# A helical minibinder against a Corynebacterium DUF3168 protein

The target is a DUF3168 domain-containing protein from Corynebacterium.

Target sequence: MTPPTFPDFLPDLANELANLGIGQFNIRGVYKTYTPPAIYFGLIPDEAGYAITVNQYGQRDTLDRTTETPALLVQFRARGDKHPHTPGRILDRIYKDFHGQTHFDLDNSTTVLACTRHLRGPEEQDTQGRWTRADSYTFTLNPQGD

Starting binder: SNMTKEEEIEYLKNQVKYDEVMIYVLERQKKANEEGGYTAPAKLVEKQIEDFKEKIKETEKEIEKLEKEL

In silico complex, binder last:
Amino acid sequence: MTPPTFPDFLPDLANELANLGIGQFNIRGVYKTYTPPAIYFGLIPDEAGYAITVNQYGQRDTLDRTTETPALLVQFRARGDKHPHTPGRILDRIYKDFHGQTHFDLDNSTTVLACTRHLRGPEEQDTQGRWTRADSYTFTLNPQGD
Amino acid sequence: SNMTKEEEIEYLKNQVKYDEVMIYVLERQKKANEEGGYTAPAKLVEKQIEDFKEKIKETEKEIEKLEKEL
């Protein structure tokens, strides 16, 4: 399998959410507690409590001949509990800390030049009555100049 | 608005590309669990990886079908 263009981006983004206190993250995805929300890639395990997934679903590279900045499309899905506002409490903190932010570094990753939420998803319930929401973001990256 | 077949093919190819990104990250997570001796979590991550691989196979079949219709 060919490595992705930004192979550390999703783990480093997950780690940044943990640095901000929005969630907790380790690369194994094994947790003893769920406060703050546990961070996963892919799917949230059924046994998890409060949780966030960090998934890439797109990337826009430019074909422009000038210096360009790729945009990575990331979805944060939060699962809360049986109270309908719990995913929003998690995801709105991501919005507060990331939306409109510019020129910040992630550990071991390239500089994020701009970050915006382009879609606030609807609240939905899973089969166990737990509330979820998924918000979608664009992260404009500085291609590595190294 | 209706996508052309060429636009739909490009959309599906991008879906494969980003499913592969998720597999790459999940492979790293699986390896971390194996190295730490967390066998049951490693098997759960492997199941997710296989689910993404099956999704890719289905997407690639759809791409092939659309390309034959061009």

Every structure and binding outcome here comes from computation rather than experiment.

## The middle of the binder's first helix

Round 1 combines Y18F and M22F. Binder Y18 lies along the target's Q56–Q59 strand and hydrogen-bonds to the Q59 backbone, while M22 nestles among target L10, F41, N55 and Q56. The variant's predicted engagement with the target fades, and the starting design remains the reference. F18 covers the same strand without the hydrogen bond, and F22 reaches only F41 and G42. Binder L26 and Q48 lose contacts too. The missing hydroxyl, the rigid ring replacing flexible methionine, or both could be responsible.

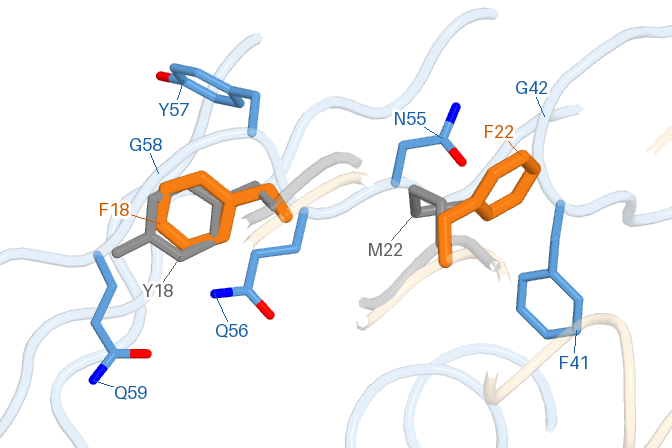
Y18F and M22F beside target F41, G42 and N55–Q59, with old side chains gray, new ones orange and target residues blue. Only one of the repeated predictions is pictured each time, with dashes for its possible hydrogen bonds; the discussion ignores those that don't recur across predictions.

## The target's N26–V30 loop and its neighbors

Round 2 makes Q29L. Binder Q29 hydrogen-bonds to the backbone of target I27 and leans against target R28. Predicted binding moves sharply downward, and Q29 stays. The variant has no reliable placement on the target. Leucine cannot satisfy backbone polar groups, which probably matters against this loop.

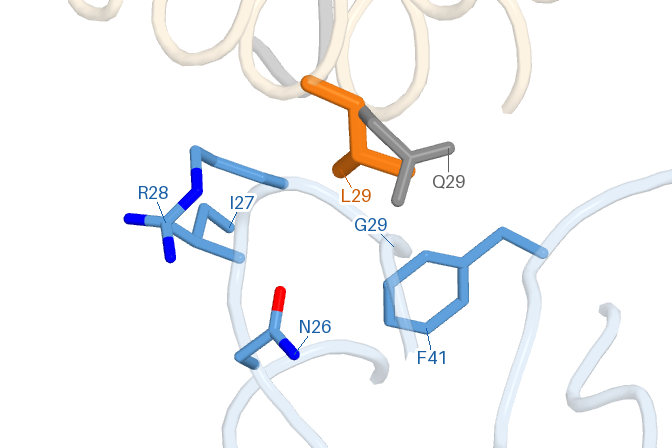
Q29L with target N26–G29 and F41.

Round 3 pairs R28I with Q48H. The binder's R28 forms a salt bridge with target D8 and a hydrogen bond to the P7 backbone, while Q48, on the second helix, bonds to the backbone of target L43. What the pair produces is essentially unaltered predicted binding, and neither is kept. I28 rests against target I27, H48 only grazes L43 and P45, and binder I23 leaves target M1. The polar links appear dispensable, although the new hydrophobic contact may offset their loss.

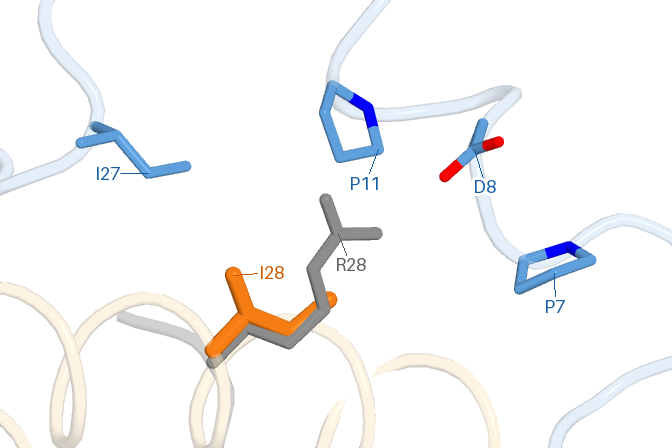
R28I with target P7, D8, P11 and I27.

Round 4 tries V21I, where the binder's valine touches target P4. Against the reference, the computed outcome is about flat, so valine stays. I21 keeps P4 and reaches target Q56, but binder Y18 loses its own contact with Q56. The extra carbon seems merely to redistribute the packing.

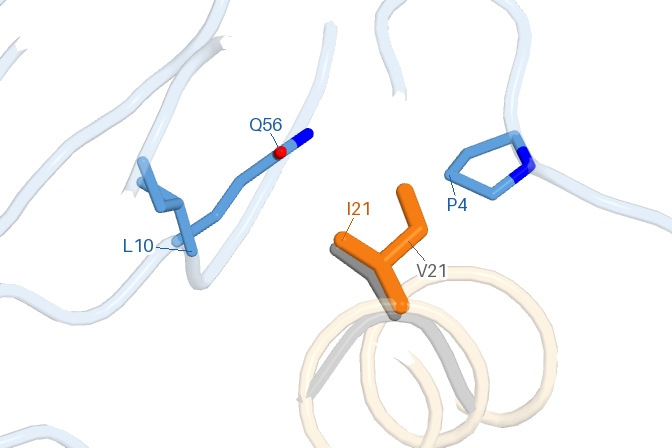
V21I with target P4, L10 and Q56.

Round 5 makes N33Y. Binder N33 sits against target R28 and hydrogen-bonds to its backbone. Modelled engagement falls steeply, and the substitution is dropped. No convincing docked arrangement emerges. A small amide can approach the loop's main chain closely, whereas a bulky ring probably cannot fit there.

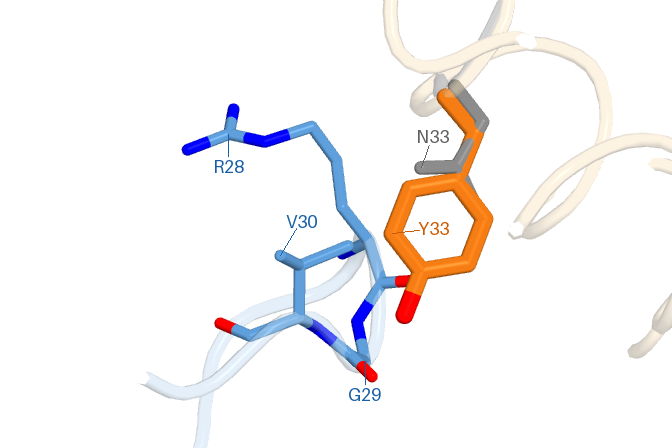
N33Y laid onto the earlier design's pose, with target R28, G29 and V30.

## Around target F41 and the adjoining strand

Round 6 combines Y11R and L26M. Binder Y11 has no persistent contact with the target, and L26 rests on target F41. The predicted direction for binding is upward, and this variant becomes the reference. R11 also stays clear of the target, M26 keeps F41, and binder F52 gains contact with target L43. Flexible methionine may let the second helix settle closer, but the two substitutions are not tested separately, so neither can take the credit.

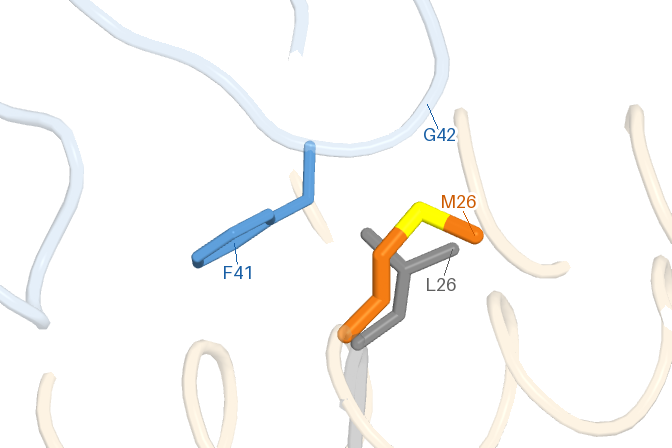
L26M with target F41 and G42.

Round 7 pairs Y18L with Q29K. In the new reference, binder Y18 still covers target Q56–Q59, and Q29 touches I27 and F41 while bonding to the I27 backbone. The result is much weaker predicted binding, and both are discarded. The complex has no dependable geometry to inspect. Leucine gives up a broad ring against the strand, and lysine replaces a neutral amide with a positive charge near target R28. Either could be costly.

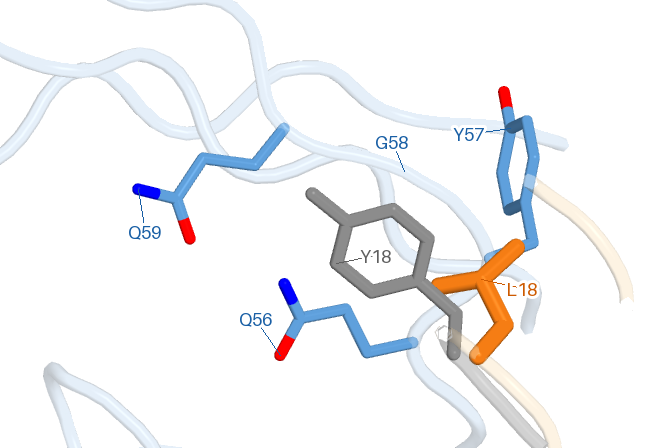
Y18L laid onto the earlier design's pose, with target Q56–Q59.

Round 8 makes F52Y on the binder's second helix, where phenylalanine contacts target G42 and L43. Computed binding is about level with the reference, which keeps F52. Y52 retains only G42, binder Q48 picks up L43, and M26 loses target F41. The hydroxyl seems to be accommodated without finding a useful partner.

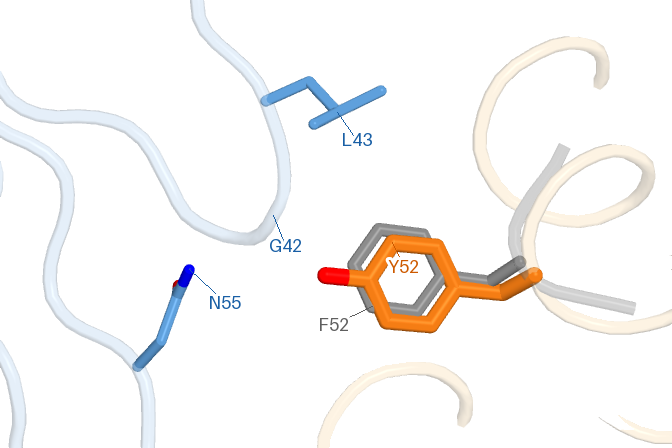
F52Y with target G42, L43 and N55.

## The target's N-terminal region and the loop beside it

Round 9 tries Y24F. Binder Y24 spreads over target M1, P3, P4 and P7. Engagement is expected to remain about steady, and tyrosine stays. F24 lets go of M1 but keeps the prolines, while binder M26 and F52 lose target F41 and L43, respectively. Aromatic rings sit well against proline, so the ring probably matters more here than the hydroxyl.

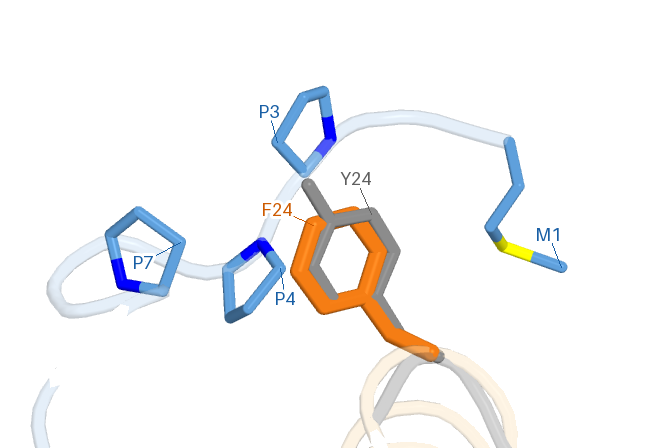
Y24F with target M1, P3, P4 and P7.

Round 10 makes N33F, replacing the binder asparagine that lies against target R28 and bonds to its backbone. Predicted binding goes steeply downward, and N33 is retained. The binder docks differently, with F33 against target L10, P11 and F41, the patch that binder V25 meets in the starting design. Together with N33Y, this suggests that an aromatic ring cannot replace the small amide in the original arrangement, with or without a hydroxyl.

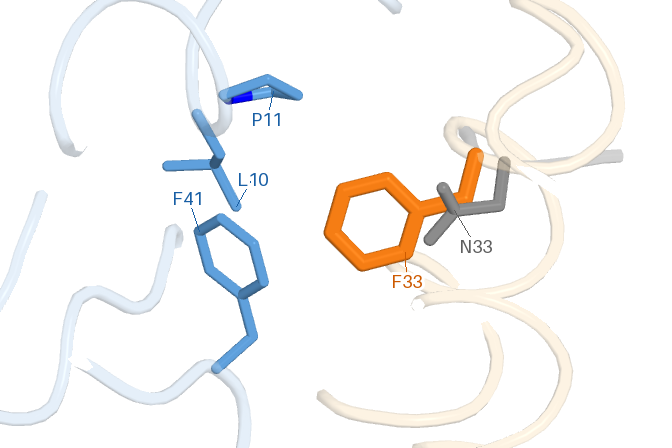
N33F with target L10, P11 and F41, the old binder laid onto the new pose.

Round 11 combines V25I and Y38Q. Binder V25 touches target L10 and F41, and Y38, in the loop between the helices, lies against target R28. The pair yields weaker modelled binding and is not carried forward. I25 adds target P11, while Q38 only brushes R28. Losing an aromatic face against arginine is a plausible cause, though crowding by isoleucine cannot be excluded.

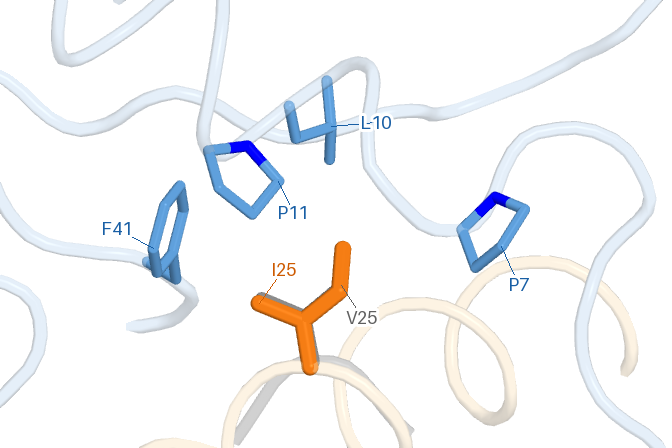
V25I with target P7, L10, P11 and F41.

Round 12 makes E20P in the binder's first helix, where glutamate hardly reaches target M1. The computed outcome is positive for binding, and P20 enters the reference. Proline is just as marginal at M1, and the changes lie elsewhere. Binder M22 gains target Q56, K55 gains L43, and Q48 trades its hydrogen bond to L43 for contact with P45. Meanwhile binder Y18 loses Q56 and V25 loses L10. Proline usually disrupts a helix, and a small bend might reseat this one, but the contacts do not establish why the prediction improves.

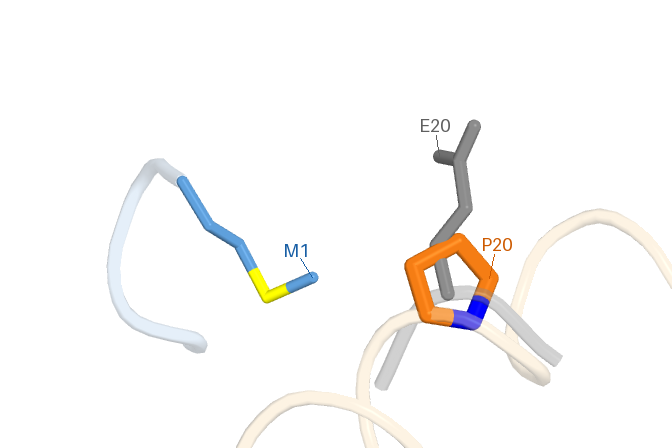
E20P with target M1.

## The F41 pocket and the loop that borders it

Round 13 pairs M22F with K55E. Binder M22 fills the space among target L10, F41, N55 and Q56, and K55 rests against target L43. Predicted engagement drops heavily, and the reference stands. The variant finds no trustworthy position on the target. Both variants containing F22 lose ground, which suggests that this pocket prefers a flexible chain. However, M22F never appears alone, and the charge reversal at binder position 55 may contribute.

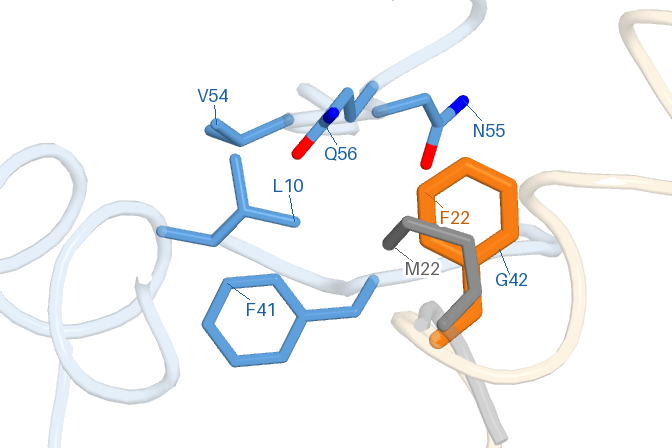
M22F with target L10, F41, G42 and V54–Q56.

Round 14 tries Q29N. In the current reference, binder Q29 touches target R28 and F41. The direction of modelled binding is strongly downward, so glutamine stays. N29 keeps R28 but not F41, binder M22 loses target Q56, and Y24 loses P3 and P4. An amide alone is apparently insufficient. Taken with Q29L, and less directly Q29K, this suggests that the site needs both glutamine's reach and its neutral polar tip.

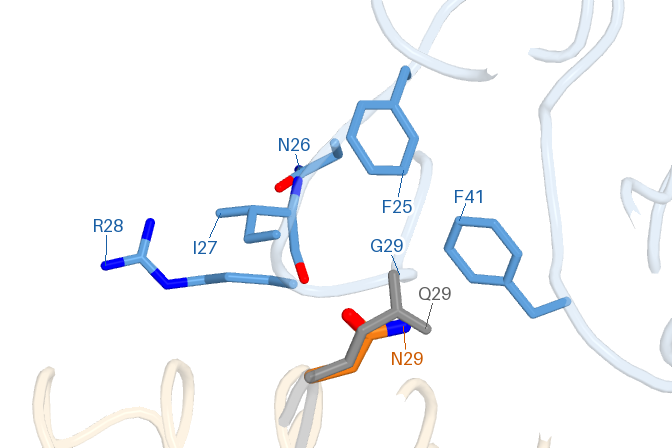
Q29N with target F25–G29 and F41.

## The edges of the interface

Round 15 makes A32V, where the binder's alanine touches target I27. What it produces is tighter predicted binding, and the variant becomes the reference. V32 stays on I27, while binder Y18 regains target Q56 and M22 adds G42. The larger hydrophobic side chain probably covers I27 more fully and may steady the whole helix against the target.

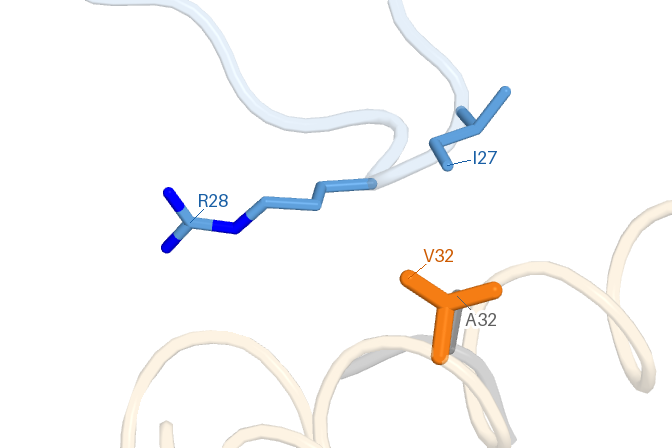
A32V with target I27 and R28.

Round 16 makes N14A, at a binder asparagine that only skims target Y57. Compared with the reference, computed binding is essentially unchanged, and N14 stays. Alanine is equally peripheral, so the amide seems to contribute little.

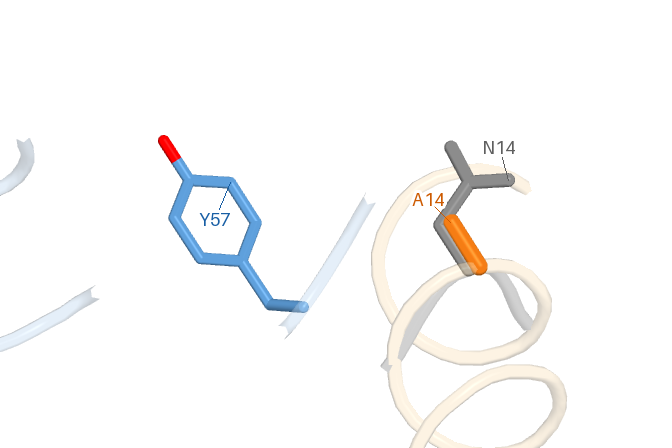
N14A with target Y57.

## What the target wants from a binder

The best design is the round 15 variant, carrying Y11R, E20P, L26M and A32V. Its interface is modelled with confidence, and it is predicted to bind far better than the starting design.

Final binder: SNMTKEEEIERLKNQVKYDPVMIYVMERQKKVNEEGGYTAPAKLVEKQIEDFKEKIKETEKEIEKLEKEL

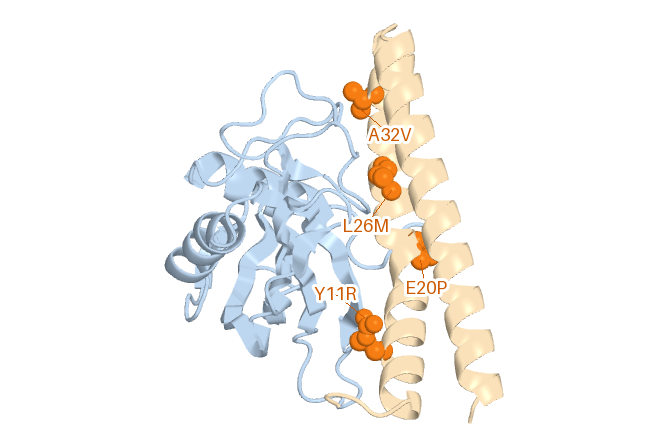
The whole final complex, with the target pale blue, the binder pale orange and side chains that differ from the start as orange spheres.

The predictions favor a helix that lays a hydrophobic face across the target's N-terminal prolines, L10 and F41. On the binder, that means an aromatic ring at 24, a modest aliphatic side chain at 21, and V25 and M26 against F41. Y18 along the Q56–Q59 strand and flexible M22 in the neighboring pocket are worth keeping, although both, like V25, are changed only alongside other positions.

The clearest predicted preferences lie at the target's N26–V30 loop. Binder position 29 favors glutamine, which in the final model touches F41 and bonds to the N26 backbone. Position 33 favors a small polar side chain, with asparagine bonding to target R28 and its backbone. Position 32 favors valine over alanine against I27, and Y38 probably helps by covering target R28.

The binder's second helix adds support, with P41 and L44 on target V30 and Q48, F52 and K55 along G42–P45. R11 and P20 belong to favored variants, but their contacts offer no rule to transfer to another scaffold. The salt bridge from binder R28 to target D8 appears negotiable.

Above all, the predictions argue against aromatic rings at binder position 33 and against shortening Q29 or removing its amide. With less certainty, they also discourage phenylalanine at 22 and giving up the rings at 18 and 38.